# Fitting a helical minibinder to an arabinanase-associated domain

The starting design is a 68-residue minibinder whose three helices sit against a target surface made largely of strands. The target is an extracellular endo-alpha-(1->5)-L-arabinanase C-terminal domain-containing protein from Gammaproteobacteria, or possibly one domain of it.

Starting design: SEEDKALLEEFKKQFEALLKNPYSEPELVAAVKAAIKELEEAIKKGIPFTKAQKDKAELLIWTLDIYN

Target sequence: MKKALTILLSMLLAGIAHGADLSSASLSGKWTFTHMILDGEKTVPVNLGMEFLPSGEVVNYSRAGKEKNRGNYVIDQGVITYTDKRGPQRWEVKQFDGDTLIVDHKGAEMFFTRP

Predicted complex (target, then binder):
């Protein structure tokens, strides 16, 4: 019986299911908040620069590329809790592969990609 | 309700302030306008705002704010 093959296959399936492990390290760096899908149908373009720092801060960039403001984030088991001056937002991660992040927040899907 | 009317007036106030700096993403601005119009229509019909309607308006206004 090939226990090593079974264990390896199980690890591969788990990895395929998530694409990549979500952590402060894998999330850190620059992202573009490209668009939202509202009500499951309406695509709304955004194209906002955001940078997640290892410190737990998020830098929000204006369209001109200047730092506009900062928020904070915490990751807990597939949920990113983003907080800024307008209060907390609970981002439920739908997909993460290191270069694409899709979260669900209050019935909207928010799409992020590496620049 | 009076609470809903006050909330709508606050959303409109924030939206108007944010629009003083026009954007290149007109579809985001259009989405905010549509969300506010939906709330206005609910007031006219005497229908309470749903959580989903309020959440959508808040999310769109937040997005416009951090964008600007």
């Amino acid at each position: 019986m090939k226990k090593a093959l079974t264990i390896l296959l199980s690890m591969l399936l788990a990895g395929i299911a998530h694409g990549a492990d979500l952590s402060s390290a894998s999330l850190s760096g620059k992202w573009t908040f490209t668009h939202m899908i509202l009500d499951g149908e309406k695509t709304v373009p955004v194209n906002l620069g955001m940078e997640f720092l290892p410190s737990g801060e998020v830098v929000n960039y204006s369209r001109a590329g200047k730092e506009k403001n900062r928020g904070n984030y915490v990751i807990d088991q597939g949920v990113i809790t983003y907080t800024d001056k307008r209060g907390p937002q609970r981002w439920e991660v739908k997909q993460f592969d290191g270069d694409t992040l899709i979260v669900d927040h209050k019935g909207a899907e928010m799409f992020f990609t590496r620049p | 309700s009076e609470e809903d009317k006050a909330l709508l007036e606050e959303f409109k106030k924030q939206f108007e302030a944010l629009l003083k700096n026009p954007y290149s993403e007109p579809e985001l601005v259009a989405a905010v306008k549509a969300a506010i119009k939906e709330l206005e229509e609910a007031i006219k019909k005497g229908i309470p705002f749903t959580k989903a309607q309020k959440d959508k308006a808040e999310l769109l206004i937040w997005t416009l704010d951090i964008y600007n």

Helix 3 supplies most of the interface. Its Trp62 lies against target Tyr82, Arg86, Gln89 and Met110 and hydrogen-bonds to target Asp84, while its Asp55 and Glu58 pair with target Lys106. Helix 2 rests on target Val44 and Pro45, and helix 1 reaches target Arg86.

All structures and binding effects described here are predicted, not measured. Each round applies one or two binder substitutions to the running best, beginning with the starting design.

## The loop before helix 2 and the face of helix 3

Q: Round 1 combines E25P in the loop with I66V in helix 3. How does the design fare?

A: It comes out behind in the prediction and is set aside. Binder Glu25 lay against target Arg63, whereas proline only grazes target Pro45 and Val46. Binder Val66 still meets target Leu48 and adds target Asn60, but binder Glu58 loses its salt bridge to target Lys106. Proline may constrain the loop awkwardly, though either substitution could be responsible.

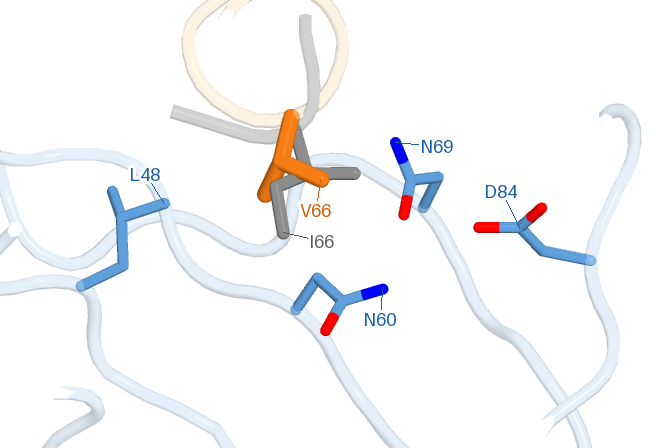
I66V is shown with the old side chain in gray, the new in orange, and target Leu48, Asn60, Asn69 and Asp84 in blue. Each close-up shows one of several predicted models, with close polar atoms joined by dashes; a bond that most other predictions lack is treated as absent in the text.

Q: What follows from L28Y in helix 2 and W62S in helix 3 in round 2?

A: The pair is predicted to destabilize the complex greatly and is dropped. Binder Tyr28 extends from target Val44 to Met36 and Val46. Binder Ser62, however, keeps only target Arg86 of the tryptophan's partners. Losing the broad ring and its hydrogen bond is the likelier cause, although this round does not isolate it.

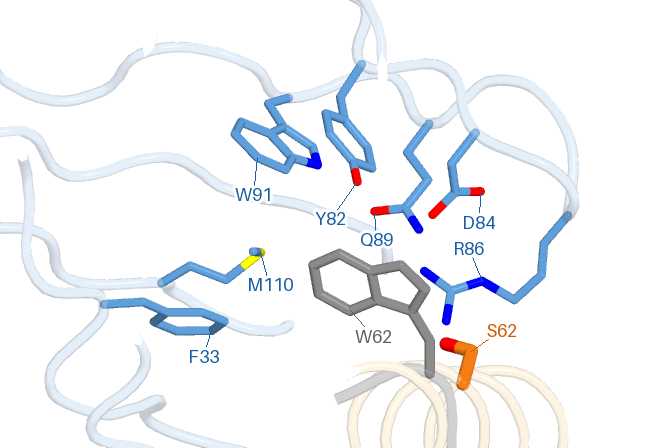
W62S appears among target Phe33, Tyr82, Asp84, Arg86, Gln89, Trp91 and Met110.

Q: Round 3 tries T63V in helix 3. What does trading a hydroxyl for a methyl do?

A: The design comes out about level in the prediction, so the starting design stays. Valine is close to threonine in shape and touches the same target residues, Met36 and Val46. Elsewhere, binder Asp65 gains a salt bridge to target Lys85, and binder Tyr67 leaves target Val46.

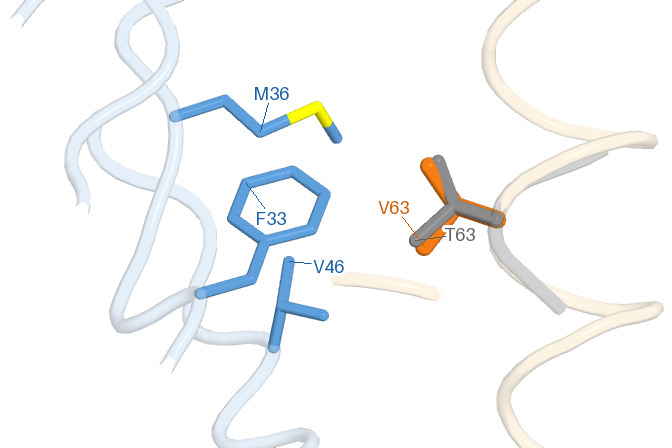
T63V is shown beside target Phe33, Met36 and Val46.

Q: What about round 4, with S24R in the loop and D55P in helix 3?

A: This design falls far behind in the prediction and is discarded. Binder Ser24 brushed target Arg63, but arginine finds no lasting partner. Binder Pro55 still touches target Lys106, yet the salt bridges from binder positions 55 and 58 to that lysine disappear. Proline lacks a backbone amide hydrogen and may disturb the helix.

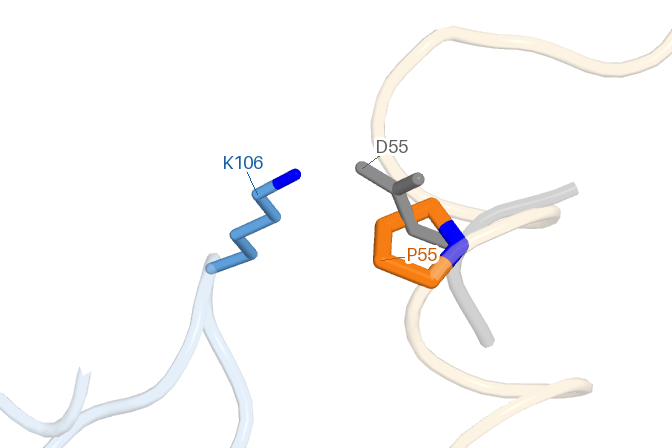
D55P is shown next to target Lys106.

Q: Round 5 puts S24R together with T63V. What is the result?

A: The combination is predicted to stabilize the complex and becomes the running best. Binder Val63 stays on target Met36 and Val46, and binder Trp62 now also reaches target Trp91. Since T63V alone made little difference, S24R appears to help, by itself or in concert with valine. Binder Arg24 has no steady target contact to explain why. The result also points to D55P as the likelier problem in round 4.

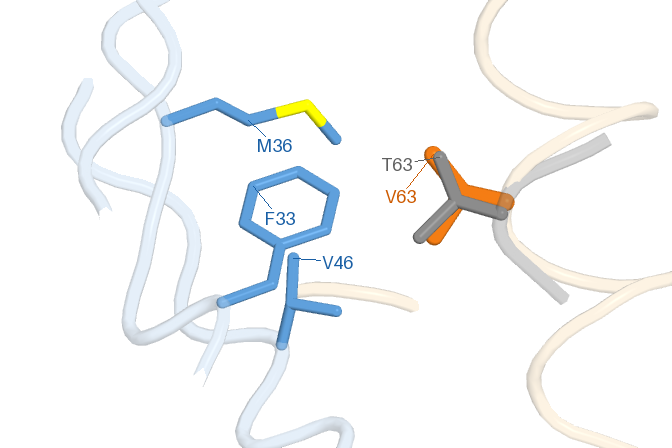
T63V is drawn with target Phe33, Met36 and Val46.

## Early helix 3 and the surface of helix 1

Q: How does shortening a helix 3 side chain with L59V play out in round 6?

A: Predicted stability hardly changes, and leucine stays. In the running best, binder Leu59 touches target Met36 and Lys106, while valine touches target Lys106 and Ala108. One nonpolar contact seems to substitute for another. Binder Asp55 also loses its salt bridge to target Lys106, with no evident net cost.

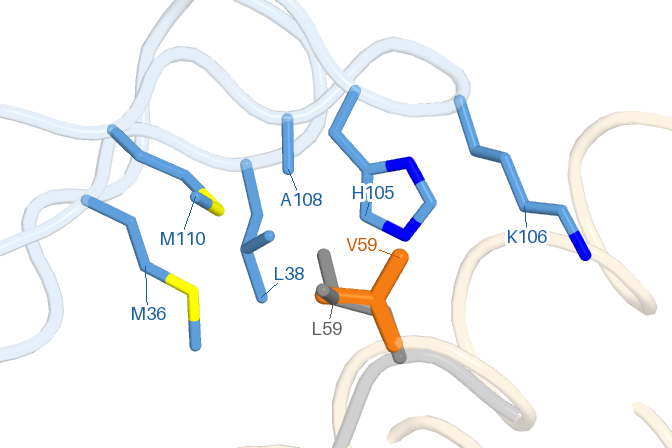
L59V is shown near target Met36, Leu38, His105, Lys106, Ala108 and Met110.

Q: Round 7 adds a positive charge to helix 1 with A6K. What happens?

A: The prediction is essentially a tie, and the running best stands. Neither alanine nor lysine makes steady contact with the target here, which probably explains the indifference.

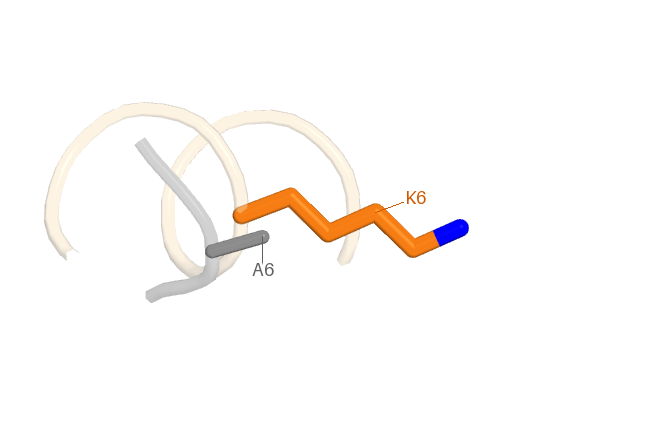
A6K is shown with no target residue near enough to draw.

Q: Where do D55F and E58K, both in helix 3, leave the design in round 8?

A: They leave it far behind in the prediction, and neither is kept. Binder Phe55 spreads over target Leu38, His105, Lys106 and Ala108, but the acids that paired with target Lys106 are gone, and binder Lys58 finds no partner. The binder shifts, and helix 2 loses contacts with target Val44 and Pro45. Added bulk, altered charge or both may displace it.

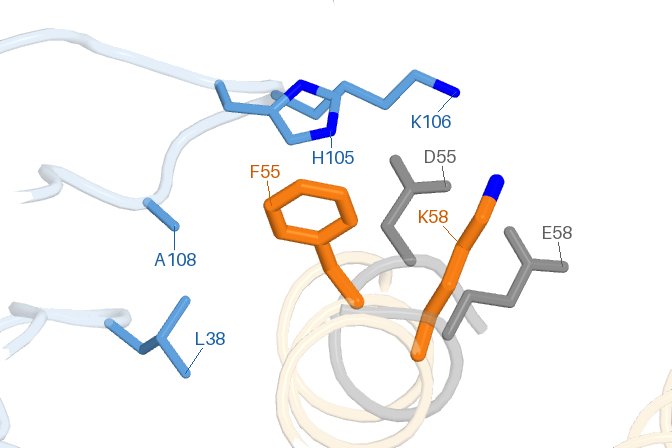
D55F and E58K are shown with target Leu38, His105, Lys106 and Ala108.

## The loop and helix 2

Q: Round 9 moves an acid from the loop into helix 2 through E25A and L28E. How does that compare?

A: The move is predicted to destabilize the complex and is not adopted. In the running best, binder Glu25 hydrogen-bonds to target Asn47 and pairs with target Arg63, and alanine does neither. Binder Glu28 takes over the salt bridge but gives up leucine's contact with target Val44. A charged group may be a poor neighbor for that nonpolar patch.

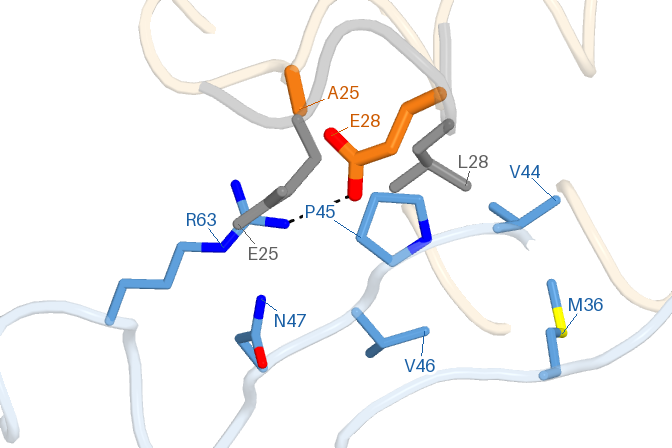
L28E and E25A appear near target Val44, Pro45, Val46, Asn47 and Arg63.

Q: What if those positions receive E25I and L28Y, as in round 10?

A: The design comes out behind in the prediction, leaving the running best unchanged. Binder Ile25 exchanges glutamate's polar bonds for packing against target Pro45, Val46 and Arg63. Binder Tyr28 meets only target Val44, as leucine did. Both designs carrying L28Y have trailed, but each had another substitution that could account for it.

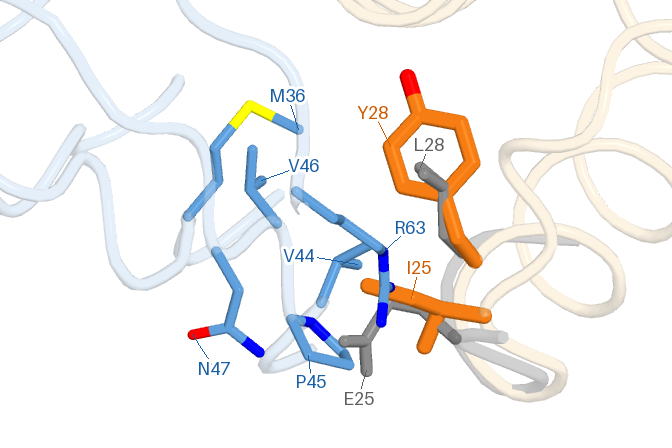
E25I and L28Y appear near target Val44, Pro45, Val46, Asn47 and Arg63.

Q: Round 11 reverses a loop charge with E25R. Which way does it go?

A: It comes out ahead in the prediction, and E25R joins the running best. Binder Arg25 rests on target Pro45, giving up the bonds to target Asn47 and Arg63. Binder Tyr23 now settles against target Arg63 and Ala64, and a salt bridge from binder Glu10 replaces binder Gln14's hydrogen bond to target Arg86. The benefit may come from this wider rearrangement more than from arginine's own contact.

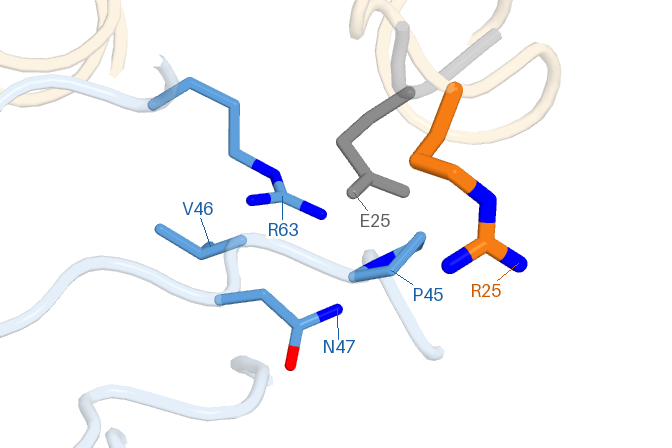
E25R is shown with target Pro45, Val46, Asn47 and Arg63.

Q: What does A34S in helix 2 do in round 12?

A: It is predicted to leave stability about the same and is not carried forward. Alanine had no regular target partner, and serine only skims target Lys42, probably too lightly to matter.

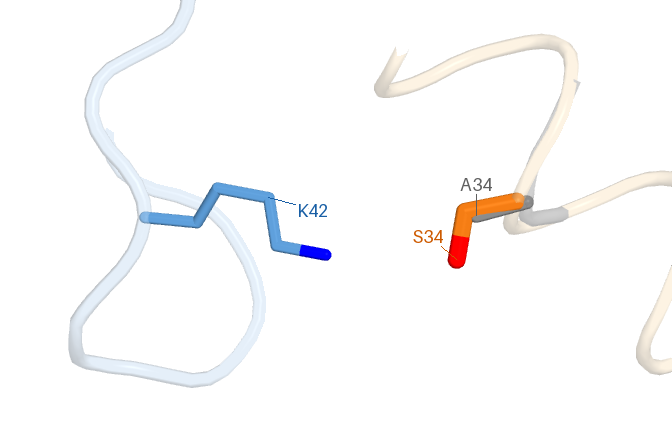
A34S is shown beside target Lys42.

## Helix 3 and the contacts around it

Q: Round 13 lengthens a helix 3 acid with D65E. What is the effect?

A: The two designs are roughly even in the prediction, so aspartate remains. Its salt bridge to target Lys85 gives way to one between glutamate and target Arg86. Binder Glu58 also switches from target Lys106 to Arg86. This basic patch seems to accept alternative pairings.

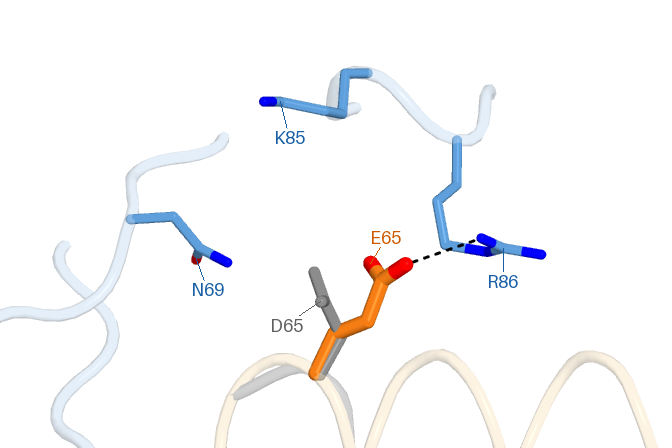
D65E is drawn with target Asn69, Lys85 and Arg86.

Q: How does a longer nonpolar side chain in helix 3, V63M, fare in round 14?

A: It is predicted to destabilize the complex severely, so valine is retained. Methionine keeps target Met36 and Val46 and reaches target Phe33, but binder Glu10 and Tyr23 lose the contacts gained in round 11. Given that compact threonine and valine both fit, methionine may be too large to let the binder sit as before.

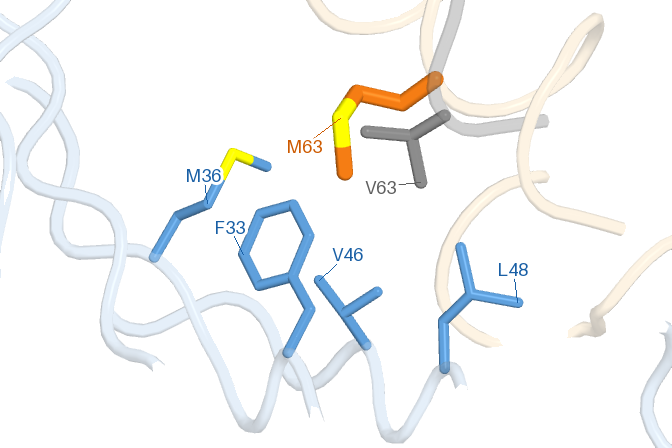
V63M is shown among target Phe33, Met36, Val46 and Leu48.

Q: Round 15 pairs R25E in the loop with I36V in helix 2. What comes of it?

A: The pair lands behind in the prediction and is dropped. Binder Glu25 recovers its bonds to target Asn47 and Arg63, while the contacts of binder Glu10 and Tyr23 vanish. Binder position 36 has no steady target contact in either form. The mirror image of round 11 implicates R25E, though I36V may contribute.

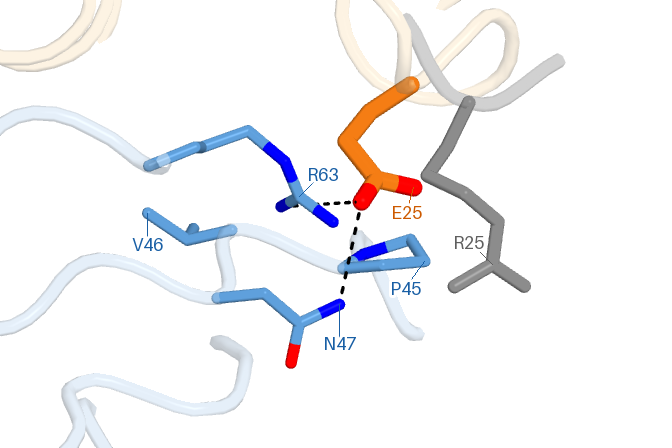
R25E is shown with target Pro45, Val46, Asn47 and Arg63.

Q: What happens when round 16 introduces D55Y in helix 3?

A: The substitution is predicted to destabilize the complex greatly and is not kept. Tyrosine lies against target Lys106, as aspartate did. Binder Asp55 has no salt bridge in this running best, so a broken bridge there cannot be the explanation. Binder Glu10 and Tyr23 again lose their contacts, and binder Arg25 approaches the like charge of target Arg63. The bulky ring may alter how the whole binder sits.

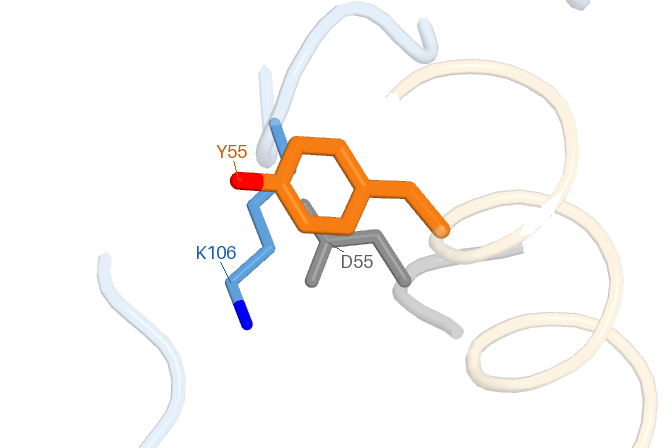
D55Y is shown next to target Lys106.

## The whole interface

The overall best is the round 11 design, which carries S24R, E25R and T63V. It comes out far ahead of the start in the prediction, and its interface is modelled with confidence.

Final design: SEEDKALLEEFKKQFEALLKNPYRRPELVAAVKAAIKELEEAIKKGIPFTKAQKDKAELLIWVLDIYN

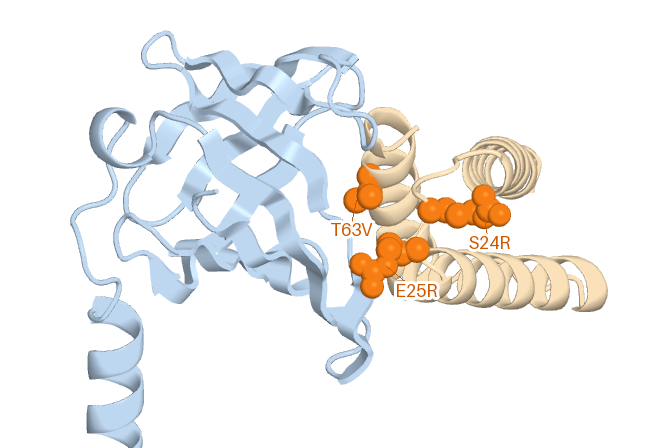
The final complex shows the target in pale blue and the binder in pale orange, with the S24R, E25R and T63V side chains as orange spheres.

The predictions favor an interface carried by helix 3. Binder position 62 appears to want tryptophan, which nestles among target Phe33, Tyr82, Trp91 and Met110 and hydrogen-bonds to target Asp84. Binder position 63 favors a compact side chain against target Met36 and Val46. Binder position 59 accepts leucine or valine, and 65 accepts either acid. Near target Lys106, binder Asp55 and Glu58 are the safest choices among those tried.

In the binder's loop, the predictions favor arginine at 25, and at 24 alongside Val63. Binder Leu28 is worth keeping against target Val44, although it was never changed alone.

The predictions argue against methionine at binder position 63 and tyrosine at 55. Paired substitutions also caution against proline or phenylalanine at 55 and serine at 62. Against this target, extra local packing is worth pursuing only if the rest of the binder stays well seated.